# Tuning a minibinder against a Nocardia universal stress protein

The target is a universal stress protein from Nocardia.

Target sequence: MHGEPDVERGADGPVVVGVDGTANSLPAVRMAFEEASRRKVPLIAVHAWSDSSGFDLEVLGWDAIRERADLQLSEWLADCGDEFPDVTVERRVSGDTPVRALLEYADAAQLLVVGTHGRGGLGRLALGSVSTALLHAAACPVLVVGSRETPR

Starting binder: LRRKFRFRRRYRGKVIAVIPLFEGDEPEPPEDTDENGNPMIYIYLPGPPEEVLEDLKDIMESLRRNGFLSDEDYEEFLKRYEEFKEEVKKLQ

Backbone model:
Amino acid sequence: MHGEPDVERGADGPVVVGVDGTANSLPAVRMAFEEASRRKVPLIAVHAWSDSSGFDLEVLGWDAIRERADLQLSEWLADCGDEFPDVTVERRVSGDTPVRALLEYADAAQLLVVGTHGRGGLGRLALGSVSTALLHAAACPVLVVGSRETPR
Amino acid sequence: LRRKFRFRRRYRGKVIAVIPLFEGDEPEPPEDTDENGNPMIYIYLPGPPEEVLEDLKDIMESLRRNGFLSDEDYEEFLKRYEEFKEEVKKLQ
């Protein structure tokens, strides 16, 4: 992993999607694939892994954690990848916070796609800290997709 | 379904648009900017009508709470929201 994509800036920039591995992010992933296909540009899928205990890093090492996170990301994208075979997908896994990981790509992206923060203990949909920060800070257009399942 | 609801507001040089997407609706293609060149932020809320109504109110309250909507914007939303709820009710 090289850290930054080698994409042309401006109107040909990629669609970037944040993927958190929950069902909440799946509608956003689908719409990101649809947009990348429609726009004929690559999709950069970004996942920020978390090791709040520090245990996995001490036991497994950075390379093993990155590889596990990348495999998980690949698995989460598989169905959409099969549905949109015309879309070139670049996977990025990061140890940074989700906001920092996504903003790394924001200047080059033509569209940034994220899900909402799922439902809290009260069952209410809310903007999470990631979407809130992106609405404030992103330099590109943003698409926020609610967590309900797509229509049958 | 011919139910159309779209709520747009400016926020610091951007435009936030909140759009419910009911079953059978084709999503509107997102535009990169509005007519004045302001970047667009789209919030799409897919799902069954009753759940979308809940999500719409929840998201608008979240936007207000996070400083993206004034109290006046929220009051305008509530008026349009009540009209929209009645339209959705007639379809059931």

All structures and binding outcomes here are computational predictions, not assay results.

## Step 1: P46Y/L63A/R65Y/N66H

Binder P46 rests on target G146 and L63 on target L127, while R65 and N66 only graze the surface. The model predicts that these mutations hinder binding, so the starting design remains the template. Y46 gains a backbone hydrogen bond to G146, H66 meets target L127 and T132, and Y65 makes no lasting contact. A63 hardly reaches L127, and that lost hydrophobic cover may outweigh the gains.

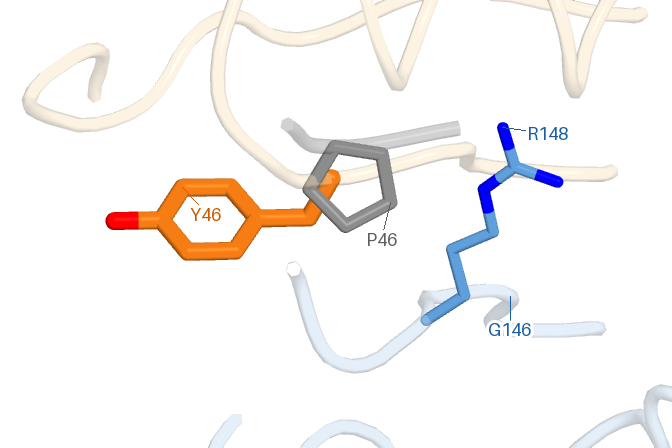
P46Y near target G146 and R148, with the old side chain gray, the new one orange and target residues blue. In every panel, a dashed line is a polar contact in that particular model; a bond that most other predictions lack is treated as absent in the text.

## Step 2: D32H/D55N/S62A

Binder D32 forms a salt bridge with target R39, D55 bridges target R119 and R148, and S62 hydrogen-bonds to the target's L127 backbone. The variant is computed to fall far below the template. The salt bridges disappear, though N55 still hydrogen-bonds to R148, and A62 merely leans on L127. Removing acids opposite arginines is a plausible cause, as is losing the serine hydroxyl.

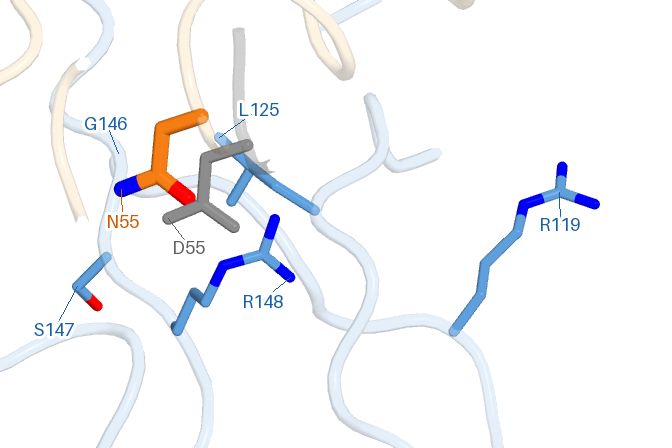
D55N with target R119, L125 and R148.

## Step 3: E31V/P39R/L91A

None of these binder residues holds a steady contact with the target. With the mutations made, binding is likely to be better, and the variant becomes the template. The binder's new R39, on strand 3, lies along target A139, C140 and P141 and hydrogen-bonds to the A139 backbone. V31 brushes P141 and A91 stays clear. Arginine's reach probably helps secure this end of the strand, although it is not tested alone.

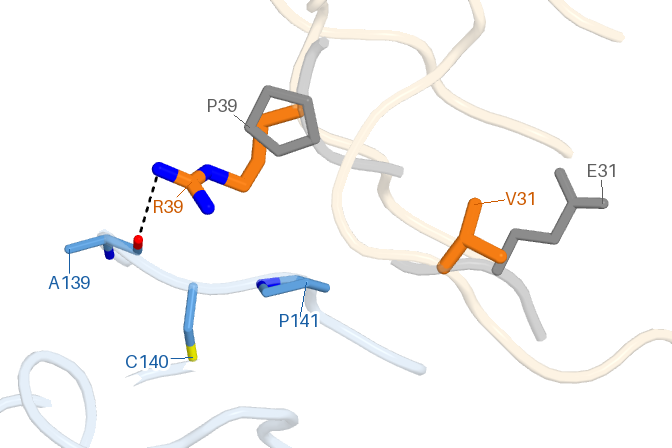
P39R and E31V beside target A139, C140 and P141.

## Step 4: D32S/M40I/E51R/F68Y

Binder D32 touches target P141, M40 pairs backbones with V142, and E51 bridges R148. F68 sits among target L127, T132, L135 and H136. This combination is predicted to worsen binding greatly. The binder shifts, S32 and I40 lose contact, and Y68 keeps only H136, now with a hydrogen bond. R51 gives up the salt bridge and may be repelled by R148.

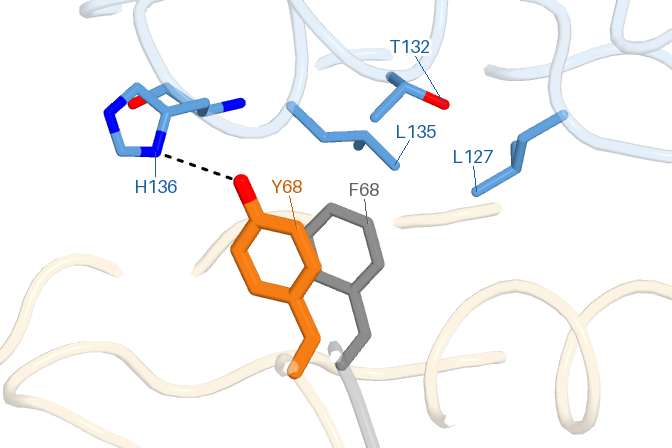
F68Y with target L127, T132, L135 and H136.

## Step 5: D55E/I59E

On binder helix 1, D55 engages target R119 and R148, and I59 covers the target's L125–L127 loop. For this binder, the pair is expected to hinder binding severely. No reliable placement emerges, leaving no contacts to interpret. A charge against the loop's leucines is probably costly, and the longer acid at 55 may also fit poorly.

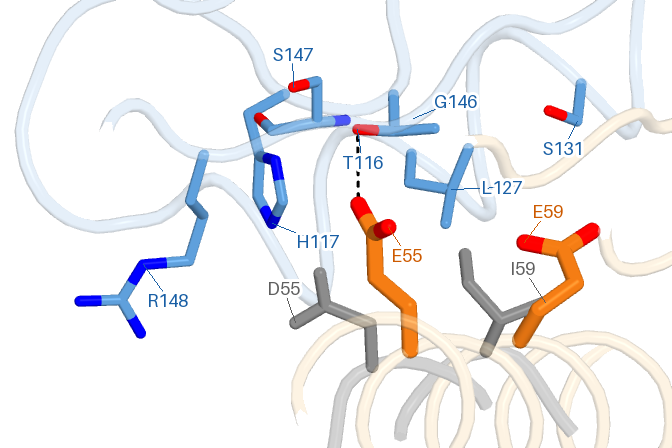
D55E and I59E near target T116, L127 and R148.

## Step 6: D32E/M40D/Y44N/S62G

Binder M40 and Y44 pair with the target's V142–G146 strand, Y44 also lying against target M31 and L143. D32 touches target P141, and S62 holds the L127 backbone. In the model, this variant badly underperforms the template. D40 and N44 preserve the pairing, and N44 still reaches M31 and L143. E32 and G62 disengage, however, and binder E51 loses R148, suggesting that strand pairing alone is insufficient.

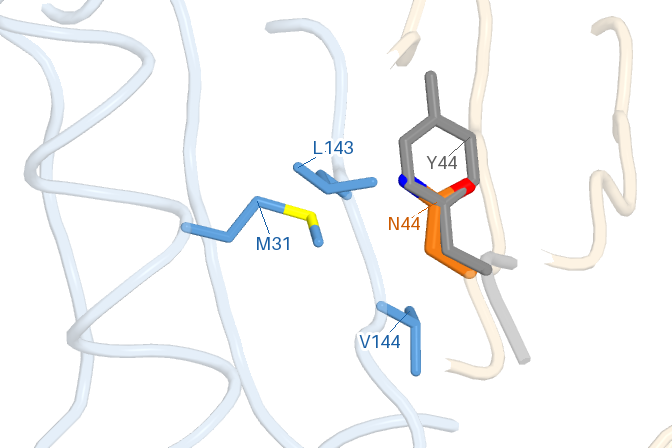
Y44N against target M31, L143 and V144.

## Step 7: Y11E/R39W/I59L/R65W

Binder Y11 hydrogen-bonds to target H136, and binder R39 to the A139 backbone. I59 covers the target's leucine loop, which R65 just skims. With these mutations, binding is likely to be much poorer. The binder moves, with W39 settling against target L135 and C140 and L59 staying on the loop. E11 and W65 make no steady contact, and binder K14 releases the L135 and H136 backbone. Losing hold of that target helix may explain the drop.

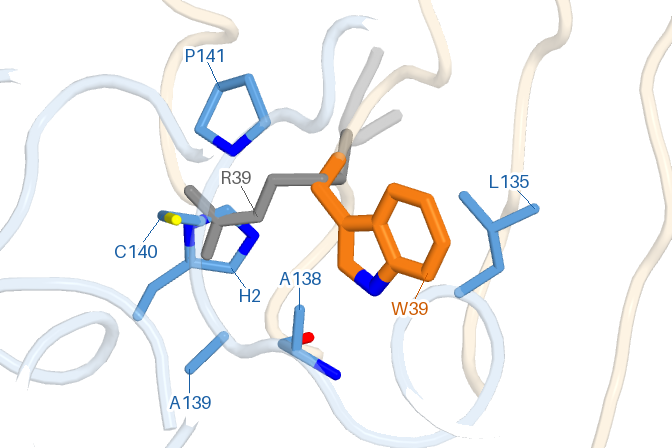
R39W among target L135, A139, C140 and P141.

## Step 8: P46E/S62D

Binder P46 contacts target V145, G146 and T150, while S62 sits against A126 and bonds to the L127 backbone. Together the mutations are computed to worsen binding sharply. E46 makes backbone hydrogen bonds to target G146 and R148, and D62 finds target R119. But the binder is displaced, and its Y11 and K14 let go of H136. The new salt bridge apparently comes at the expense of the established fit.

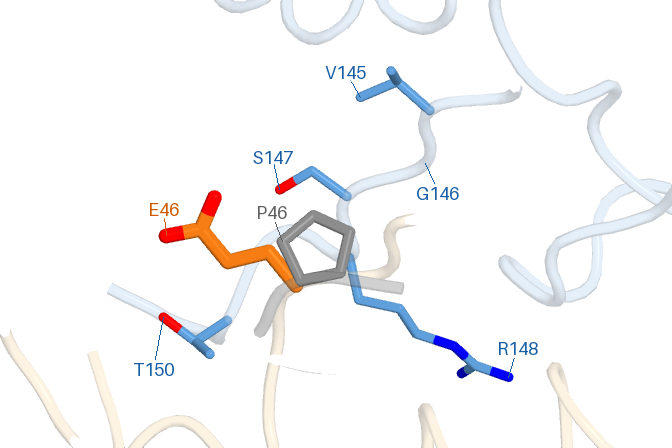
P46E along target V145–R148 and T150.

## Step 9: L45R/D58T

Binder L45 lightly touches target L125 and G146, and D58 lies against R124 and L125. The prediction is that these mutations strongly hinder binding. The model cannot place the binder with confidence. Adding a positive charge and removing a negative one may be a poor match for this arginine-rich region.

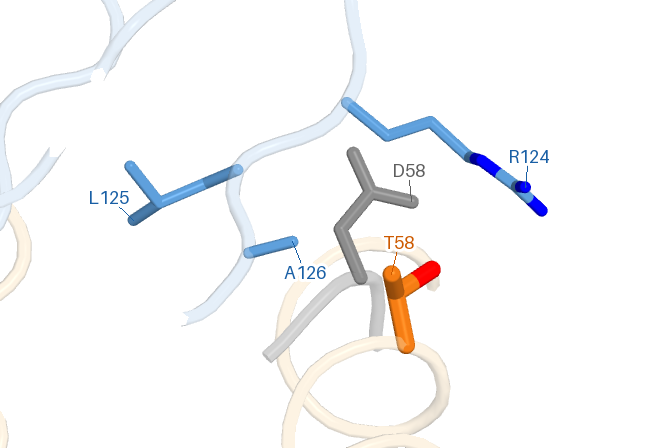
D58T beside target R124, L125 and A126.

## Step 10: L21Y/K57L/I59M

Binder L21 brushes target M31, K57 has no steady partner, and I59 spans target L125–L127. The variant is predicted to underperform the template. Y21 and L57 add nothing, and M59 keeps both leucines but drops A126. Farther away, binder P29, P30 and Y42 lose contacts with target R38, R39 and L143, respectively. The local changes offer no clear explanation.

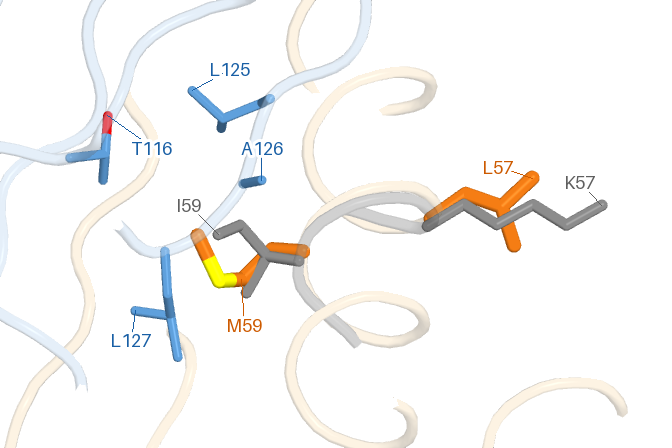
I59M and K57L with target T116 and L125–L127.

## Step 11: P46F/I59M/M60V/K79R

Binder P46 lies on target V145, G146 and T150, and I59 on the leucine loop. M60 and K79 have no steady target contact. With this set, binding is likely to be better, and it becomes the template. F46 contacts target M31, V145 and S147 and extends the backbone pairing to G146 and R148. M59 covers L125 and L127, while V60 and R79 stay clear.

Unlike proline, phenylalanine has a backbone NH to donate. The unsuccessful Y46 and E46 variants also gain backbone bonds, though, so the ring's fit against M31 and V145, or the accompanying mutations, probably matter too.

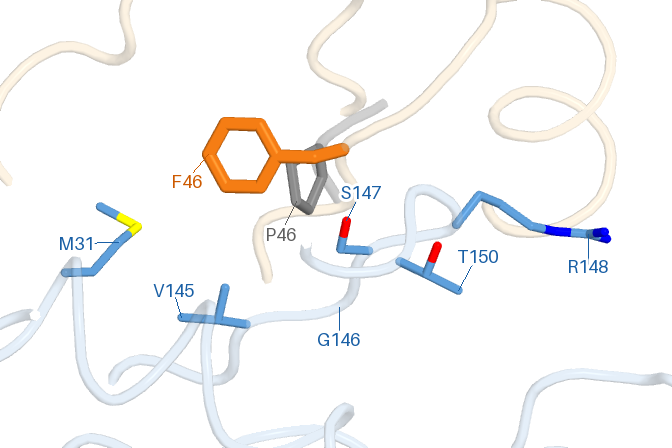
P46F with target M31 and V145–R148.

## Step 12: D32E/D55E/D58S/F68K

Binder D32 bridges target R39, D55 bridges R119 and R148, and D58 rests on R124 and L125. F68 covers the patch around target L135. These mutations are expected to weaken binding greatly. The binder repositions, E32 and S58 lose contact, and K68 only skims target H136. E55 lies against L125 and L127 without salt bridges, so preserving charge does not seem to guarantee the geometry.

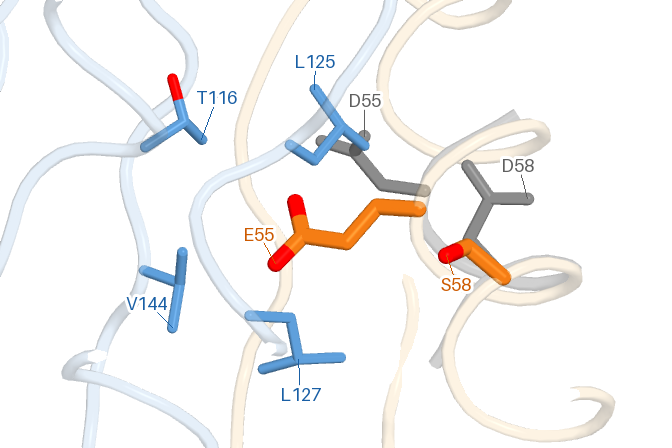
D55E and D58S near target L125 and L127, with the old binder superposed on the new pose.

## Step 13: A17E/I19T

Both residues lie on binder strand 2, without steady target contacts. In the model, the pair helps binding, and it is carried into the template. Neither new side chain engages the target. Binder P30 regains target L111, while D32 loses its bridge to target R39. These contacts do not explain the gain, which may arise within the binder's own fold.

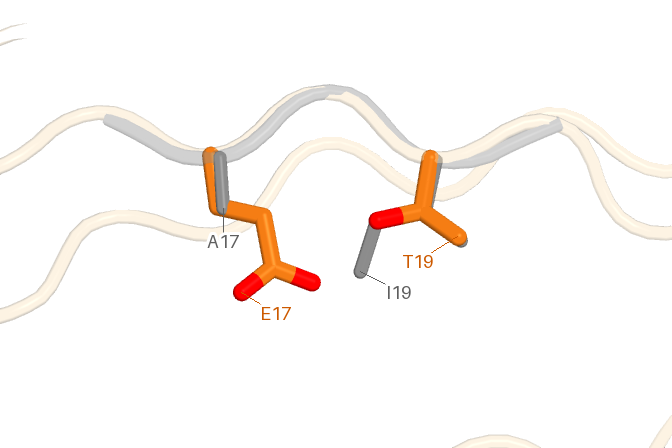
A17E and I19T, with no target residue close enough to be drawn.

## Step 14: Y44K/E51D

Binder Y44 lies against target M31 and L143 and pairs with V144 and G146, while E51 contacts R148. The variant is predicted to perform like the template, which is retained. K44 keeps the tyrosine's contacts, presumably because lysine's aliphatic stem can stand in for the ring. D51 forms a salt bridge with R148, so an acid still suits this spot.

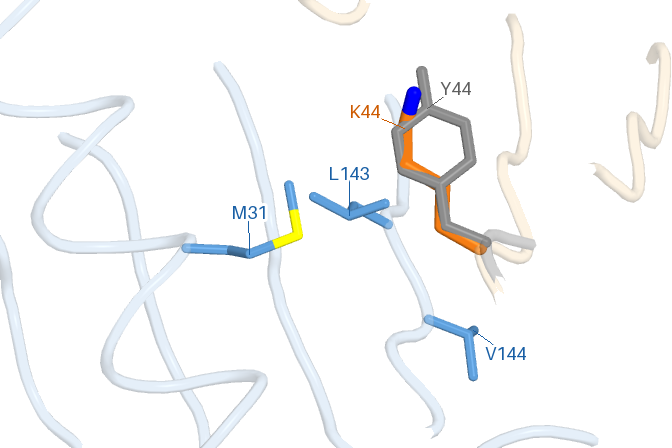
Y44K against target M31, L143 and V144.

## Step 15: I41N/I43V/Y44F

Along binder strand 3, I41 contacts target L135, I43 contacts V144, and Y44 pairs with V144 and G146. If these are mutated, binding is likely to be poorer. The strand slips register, so that F44 pairs with target V142 and V144, and N41 and V43 move to target L134. The isoleucines may be what holds the strand in place, by fitting their hydrophobic partners.

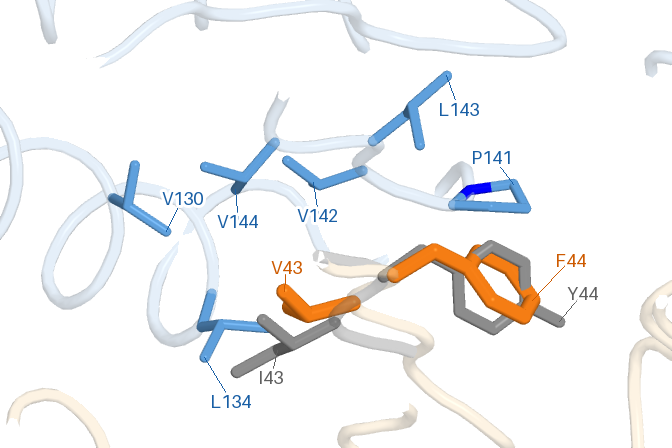
Y44F and I43V near target L134 and V142–V144, with the old binder superposed on the new pose.

## Step 16: F46L/E51P/E54L

Binder F46 contacts target M31 and V145 and pairs with G146 and R148. E51 and E54 both engage R148. The trio is computed to worsen binding drastically. No dependable arrangement of the complex appears. Removing the acids around R148 is a likely cause, though the lost ring or a proline in helix 1 could contribute.

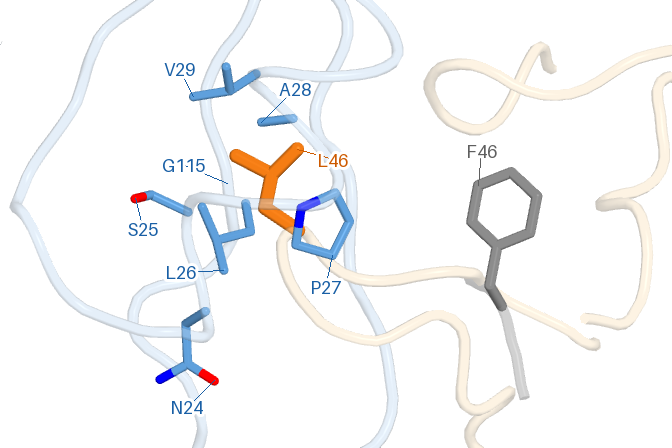
F46L near target N24–V29 and G115, with the variant superposed on the template's pose.

## What the predictions favor

The best design is the template from step 13, combining E31V/P39R/L91A, P46F/I59M/M60V/K79R and A17E/I19T. It has a confidently modelled interface and is predicted to bind far better than the starting design.

Final binder: LRRKFRFRRRYRGKVIEVTPLFEGDEPEPPVDTDENGNRMIYIYLFGPPEEVLEDLKDMVESLRRNGFLSDEDYEEFLRRYEEFKEEVKKAQ

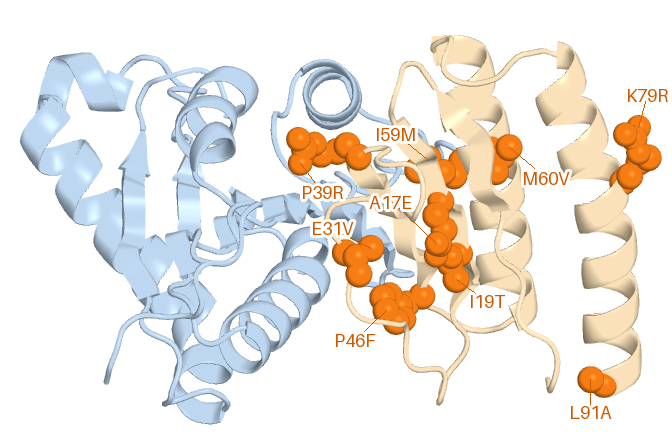
The final complex, with the target pale blue, the binder pale orange and side chains that differ from the start as orange spheres.

The predictions favor a binder strand, residues 40–46, paired with target V142–R148. The best design has isoleucines at 41 and 43 against target L135 and V144, phenylalanine at 46 against M31 and V145, and arginine at 39 along A139–P141. Position 44 appears tolerant, accepting tyrosine or lysine.

On binder helix 1, the model prefers acids at 51, 54, 55 and 58 facing target R119, R124 and R148, particularly aspartate at 55. The target's L125–L127 loop suits a hydrophobic residue at 59 and a serine at 62 that bonds to its backbone. Binder Y11, K14 and F68 hold the region around target L135 and H136.

Because the mutations come in groups, individual preferences remain inferences. Still, the predictions argue against adding positive charge near the target's arginines, putting charge against its leucines, or making the strand's isoleucines smaller or polar.